Reading the interface of a minibinder for leucine-responsive regulatory protein

The starting design is an 83-residue minibinder that rests its first helix and first strand against leucine-responsive regulatory protein from Alphaproteobacteria. Its structures, and every effect on binding described here, come from computer prediction rather than experiment.

Target sequence: MPVKEVANKVGLSTTPCWSRIQKLQELGIIKKKTAVLDPEKLGFTNRVFIFIKTNQHKKEWADLFKKYILKQKQVIGLYRISGTYDYLINVLAKDINDFDKFYQNLIENIEIFDVSSSFVMEVMKENTEIPIGDEL

Starting design: ESLLKRIMELVFEVLREKGYRFLPEFTHKRDEDGDPIIEVSVAIFDPDGDSDEPIEVASVVLPLRGRSDDEIEAQLREFLESL

Computed backbone of the complex, before any changes:
């Protein structure tokens, strides 16, 4: 969202709004500024959602699992979810072989009860922007 | 070459050759006796249609205990060819 639109939402001129944005960064409200990349143009033609169900309910397993997954470069999202499965992993892979290597390493390093892998066949919408009162 | 890789490649190969638009799911879990299985689930859509409803949803359970990779692939191929 442009600086002027933020200023209008909070009733400030654009010059004081720059100072306010710096303050928001200092307060940790603005975490980072980033570019959104097209995975397919970078050679990542496979997106896979991995749903994990664990029969391990100890904190030690959860800590090891989280530590392992967070080190994996191919993981672009890790979520603890409600329902039938306990965790969701969002993985980018170059091809089926690349995904299989990720998968084999996962099951060799982490004890998992059930694993369901769903291939994304079409990305219909993907947006990282937070809607903040715009015409959306 | 891992069994999961062979399974995934076979599903994509056969269903693409049949001209299907499809959504696959591969589940590695255990049966009631604790024996490992792989379940392959597929939702198939009309290749010429614009509907969000699948024309078929089918699954197969592939028991792994005591079976060669070739036996497991043969079962999977038979299932896929029936679609």
């Amino acid at each position: 969202m442009p600086v002027k639109e933020v200023a209008n939402k909070v009733g400030l001129s654009t010059t004081p709004c720059w100072s306010r944005i710096q303050k928001l960064q200092e307060l940790g409200i603005i975490k980072k500024k980033t570019a959104v990349l097209d995975p397919e143009k970078l050679g990542f033609t496979n997106r896979v959602f991995i749903f994990i169900k664990t029969n391990q309910h100890k904190k030690e397993w959860a800590d090891l699992f989280k530590k392992y997954i967070l080190k994996q470069k191919q993981v672009i999202g890790l979520y603890r979810i409600s329902g039938t499965y306990d965790y969701l992993i969002n993985v980018l892979a170059k091809d089926i072989n690349d995904f299989d290597k990720f998968y084999q390493n996962l099951i060799e390093n982490i004890e998992i009860f059930d694993v369901s892998s769903s291939f994304v066949m079409e990305v219909m919408k993907e947006n990282t922007e937070i809607p903040i009162g715009d015409e959306l | 070459e891992s069994l999961l890789k062979r399974i995934m490649e076979l599903v994509f190969e056969v269903l693409r050759e049949k001209g299907y638009r499809f959504l696959p799911e591969f589940t590695h879990k255990r049966d009631e006796d604790g024996d490992p299985i792989i379940e392959v689930s597929v939702a198939i859509f009309d290749p010429d249609g614009d509907s969000d409803e699948p024309i078929e949803v089918a699954s197969v359970v592939l028991p792994l205990r005591g079976r060669s990779d070739d036996e497991i692939e043969a079962q999977l191929r038979e299932f896929l060819e029936s679609l």

On the binder's helix, L4, M8 and F12 cover a largely hydrophobic patch formed by the target's I96, F99, Y103, F119 and M121, while K5 hydrogen-bonds to the target's N97. The binder's strand pairs with a target strand, through backbone hydrogen bonds from F26 to S117 and from H28 to V115. Just before this pairing, the binder's F22, L23 and P24 gather around the target's M121.

1. What happens with L4F in the helix and H28D in the strand? The pair is predicted to boost binding. F4 lies against the target's Y103 as leucine did, now offering an aromatic face. D28 keeps histidine's hydrogen bonds to the target's Y103 and V115 backbone, and the binder's M8 newly touches the target's D100. Either mutation could be responsible, and both carry forward as the current lead.

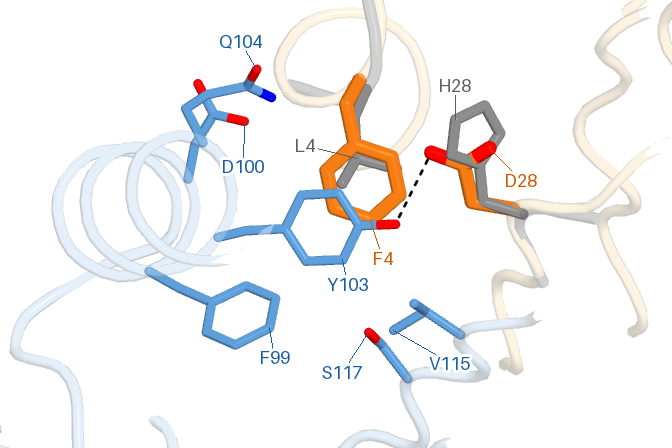
H28D and L4F near the target's Y103 and V115, with old side chains gray, new ones orange and target residues blue. The close-ups each come from a single predicted structure, whose polar contacts are dashed; some don't hold up in repeat predictions, and the text doesn't count them.

2. How do the strand mutations F22W and E25T fare? Predicted binding diminishes. W22 still meets the target's M121, while T25 trades glutamate's hydrogen bond to the target's S116 for one to S118. The bulkier ring or the exchanged bond may fit less well, but this variant cannot separate them.

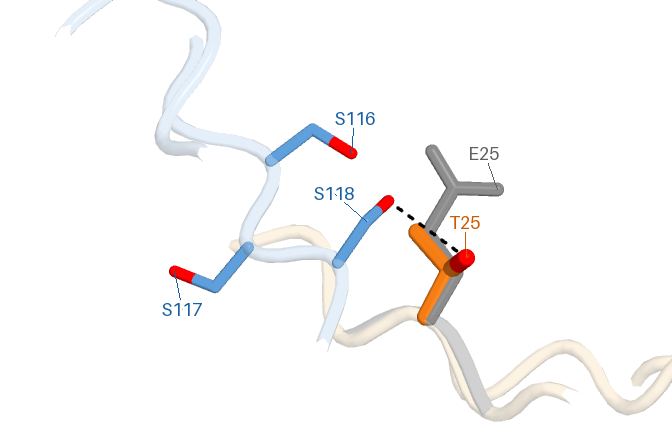
E25T beside the target's S116, S117 and S118.

3. And P24R with R30H, also in the strand? These are predicted to diminish binding sharply. Unlike proline, arginine has a backbone NH to donate, and R24 pairs with the target's F119. However, position 24 leaves the target's M121, as do the binder's F12 and F22, while position 30 stays peripheral. The new bond and new neighbors for M121 seem a poor exchange for the original cluster.

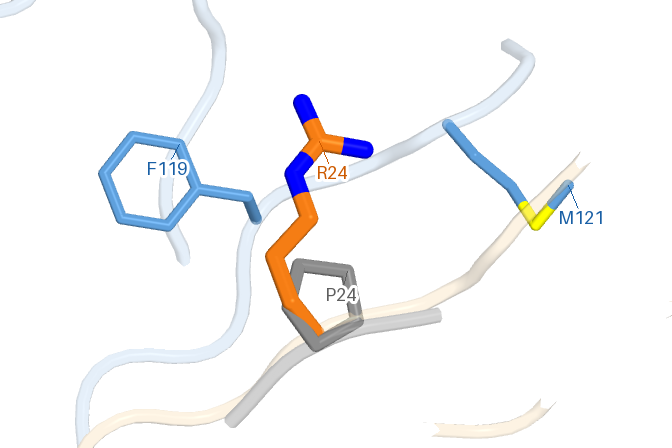
P24R beside the target's F119 and M121.

4. What do F4Y and K5Q do in the helix? Predicted binding is essentially unchanged. Y4 stays against the target's Y103 and adds a hydrogen bond to its S117, while Q5 reproduces lysine's contacts with its N97 and D100. An extra hydrogen bond need not pay, since polar groups give up water to form it. The current lead stays.

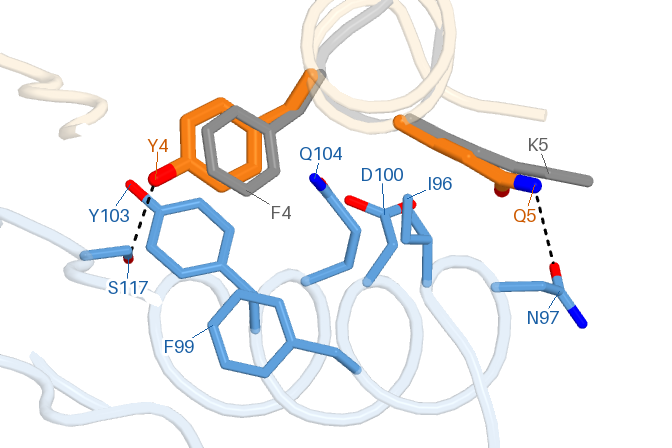
F4Y and K5Q among the target's N97, D100, Y103 and S117.

5. Suppose we try K5L and D28L? Modelled binding stays about level, and neither is kept. L5 loses the hydrogen bond to the target's N97 but gains contact with its I96. L28 loses the bond to the target's Y103 while keeping the backbone pairing. Both side-chain bonds appear dispensable here, perhaps because new nonpolar contact compensates.

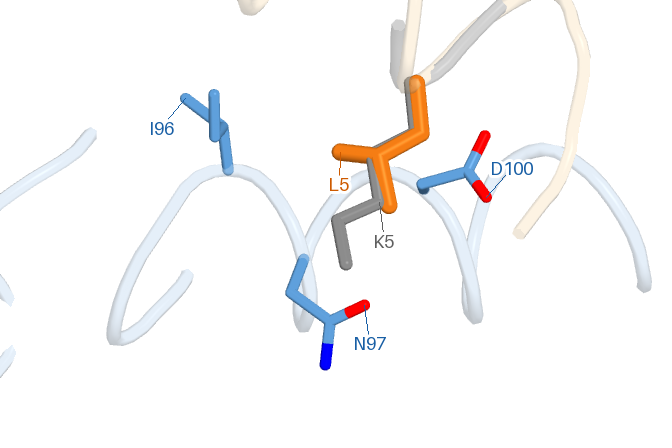
K5L near the target's I96, N97 and D100.

6. What about F26T and D28G in the strand? This variant is predicted to diminish binding greatly. Both backbone links survive, but T26 no longer covers the target's F119, and G28 has no side chain to reach its Y103. Since leucine was tolerated at 28 without that bond, the lost ring or glycine's flexibility is the likelier cause.

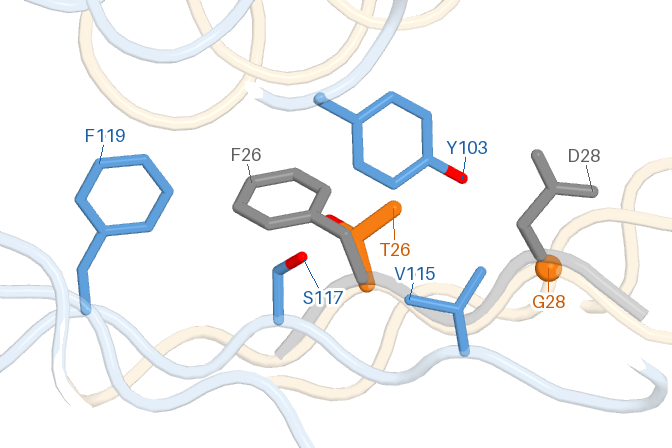
D28G and F26T opposite the target's Y103, V115, S117 and F119.

7. Where do K5R and E25F take us? Together they are predicted to diminish binding. R5 retains lysine's contacts with the target's N97 and D100. F25 cannot keep glutamate's hydrogen bond to the target's S116 and instead meets its R20, I21 and S118, with the binder settling differently. The exposed ring may favor a less suitable arrangement.

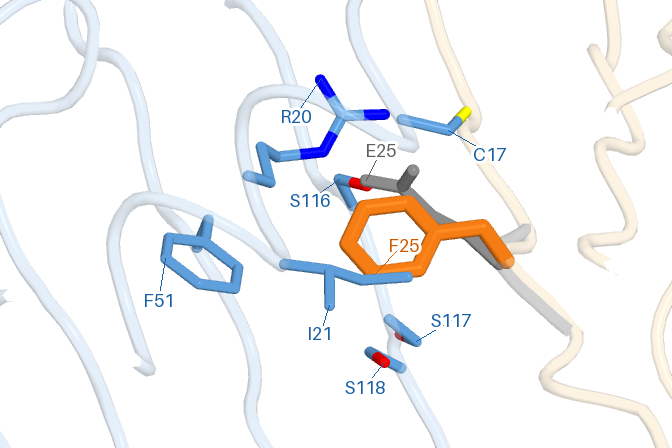
E25F near the target's R20, I21, S116 and S118, with the old binder overlaid on the new pose.

8. How does the strand respond to F22R and D28A? Computed binding falls steeply. Phenylalanine lay against the target's M121, whereas R22 finds no lasting partner. A28 keeps its backbone pairing but loses the bond to the target's Y103. A charged group is a poor match for methionine, so position 22 is suspect, though the small alanine may contribute.

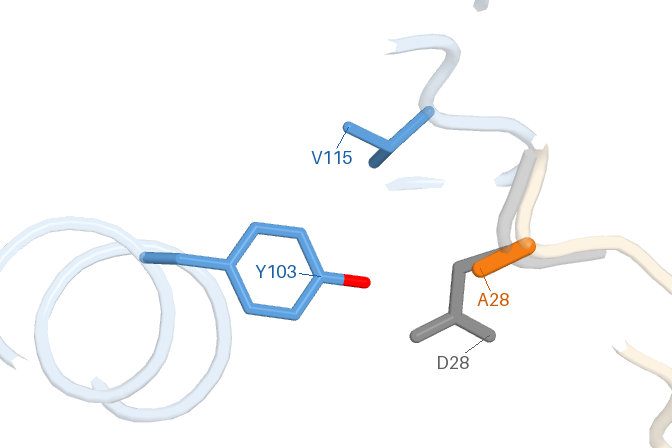
D28A beside the target's Y103 and V115.

9. What follows from K5V in the helix and F26L in the strand? A large drop in binding is predicted. Lysine engaged the target's N97 and D100, and phenylalanine its F119, but this variant cannot be placed reliably, so its contacts are unknown. Valine is less suited to helices and leucine lacks an aromatic face; either might matter.

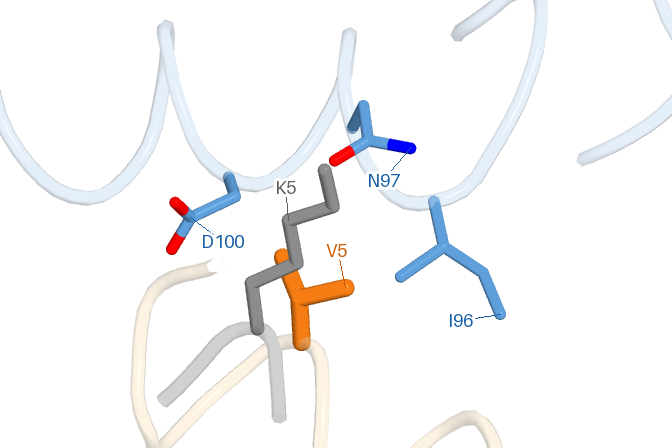
K5V with the target's I96, N97 and D100.

10. Now, what of K5Y and P24L? They are predicted to diminish binding markedly, and the binder moves. Y5 touches the target's I96, N97 and D100 without lysine's hydrogen bond. L24 pairs with the backbone of the target's F119, but it and the binder's L23 leave M121. The echo of P24R suggests that proline helps shape this stretch of strand.

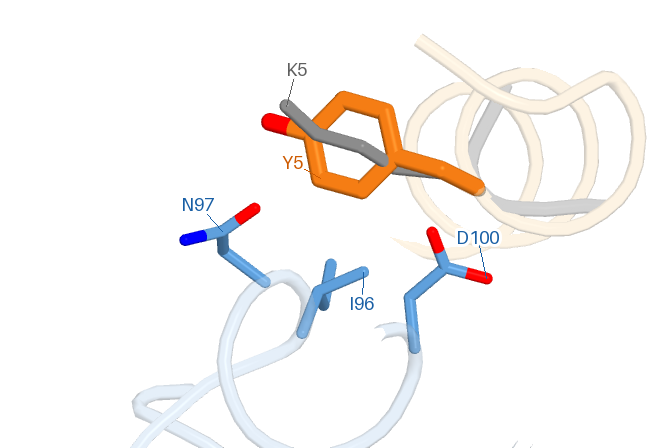
K5Y near the target's I96, N97 and D100, with the old binder overlaid on the new pose.

11. What if F4L restores the original leucine, alongside F26Y? Predicted binding is far weaker. L4 still touches the target's Y103, and Y26 keeps phenylalanine's contacts with its S117 and F119, although the binder repositions. These contacts do not explain the loss. Undoing L4F may contribute, as may placing a hydroxyl in a hydrophobic site.

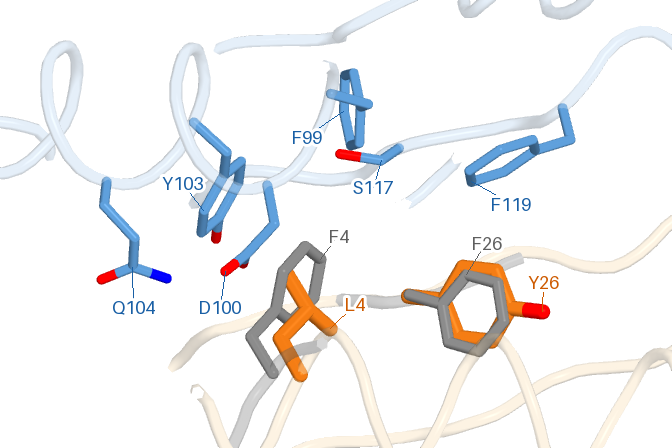
F26Y and F4L near the target's Y103, S117 and F119.

12. How about F12Y in the helix with K29M in the strand? The pair is predicted to diminish binding substantially. Y12 keeps the target's I96 and F119 but loses M121, which also parts from the binder's F22, L23 and P24. M29 only grazes the target's D114, where lysine offered a complementary charge. The hydroxyl may disturb the M121 cluster, with the lost charge adding to the cost.

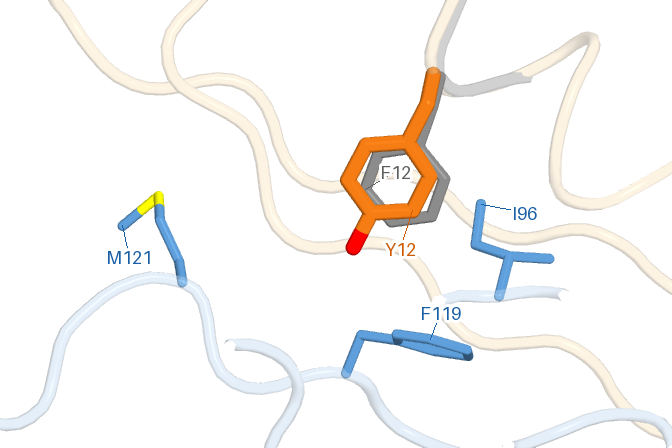
F12Y among the target's I96, F119 and M121.

13. What becomes of the design with F12A and F26A? Modelled binding drops heavily, and no dependable placement emerges. Both phenylalanines covered the target's F119, with F12 also reaching its I96 and M121. Shrinking both to methyl groups probably removes much of the interface's hydrophobic core, though their separate shares are unknown.

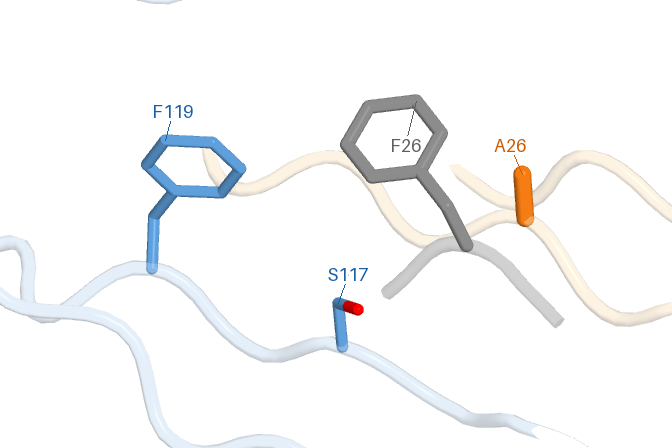
F26A with the target's S117 and F119.

14. What comes of D28E, with E39I in the second strand? This variant is predicted to boost binding. One methylene longer than aspartate, E28 keeps the hydrogen bonds to the target's Y103 and V115 and now also lies against Y103. Position 39 has no persistent target contact before or after, although isoleucine suits strands and could steady the fold. Neither can be credited alone, and both join the current lead.

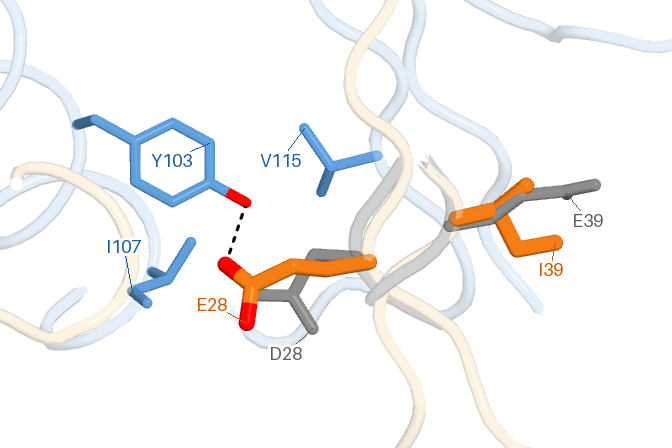
D28E and E39I, shown with the target's Y103, I107 and V115.

15. How do E9L in the helix and K29H in the strand compare? They are predicted to diminish binding. L9 touches the target's I96 just as glutamate did. In the current lead, K29 forms a salt bridge with the target's D114, and the mostly neutral histidine replaces it with a hydrogen bond. Losing the charge pair is a plausible cause.

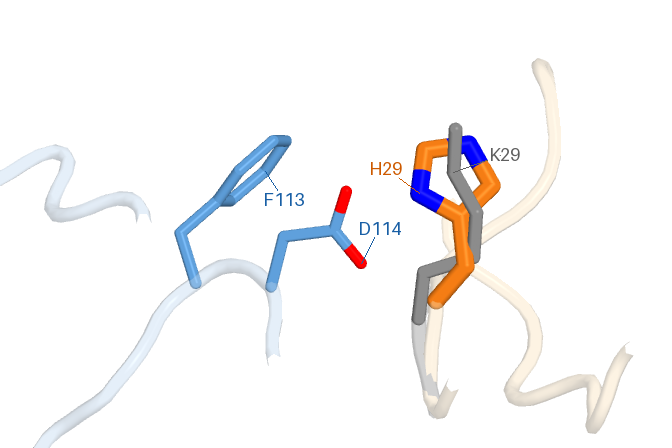
K29H beside the target's F113 and D114.

16. What results from F12H in the helix and F22A in the strand? Expected binding declines sharply. H12 retains the target's I96 and F119 but loses M121, and A22 scarcely reaches that methionine. Both phenylalanines had rested against it, so once more the loss coincides with thinner hydrophobic cover around M121.

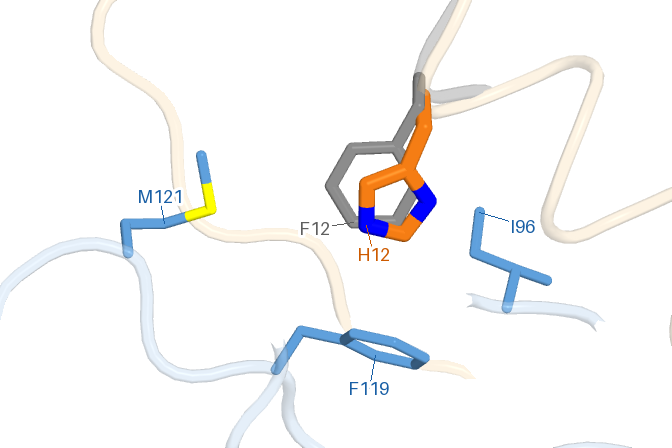
F12H among the target's I96, F119 and M121.

17. And what do L23I and P24H do in the strand? They are predicted to diminish binding severely. The binder reorients, and position 23 leaves the target's M121 for its C17, W18 and I21. H24 still touches M121 and adds a backbone bond to the target's F119. As with arginine and leucine at 24, that bond accompanies a rearranged interface, which may outweigh it.

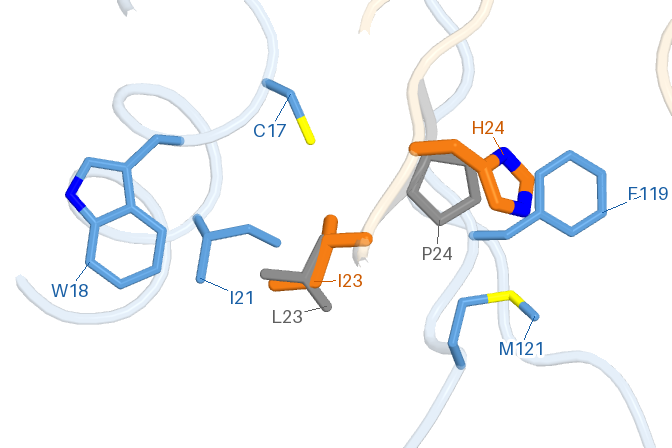
P24H and L23I near the target's C17, W18, I21, F119 and M121, with the old binder overlaid on the new pose.

The best design overall is variant 14, which carries L4F, H28E and E39I relative to the start. It is predicted to bind far better than the starting design, and its interface is modelled with confidence.

Final design: ESLFKRIMELVFEVLREKGYRFLPEFTEKRDEDGDPIIIVSVAIFDPDGDSDEPIEVASVVLPLRGRSDDEIEAQLREFLESL

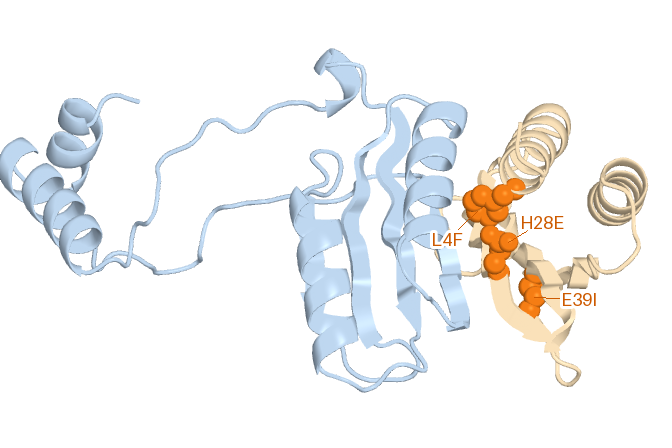
The whole final complex, with the target pale blue, the binder pale orange and side chains that differ from the start as orange spheres.

So what does this target want? The predictions favor a hydrophobic core beside a paired strand: phenylalanines at binder positions 12 and 26 over the target's F119, with M8 nearby, and F12, F22, L23 and P24 around its M121. At the target's Y103, they favor an aromatic residue at binder position 4 and glutamate at 28, which offers both a hydrogen bond and packing. Along the strand, they favor keeping E25 for the target's S116 and a positive charge at 29 for its D114. Position 5 appears more forgiving, accepting glutamine or leucine.

Because mutations came in pairs, these preferences are inferences. The predictions argue against shrinking the core rings or making them polar, against replacing P24, and against trading established hydrophobic contacts for an extra hydrogen bond.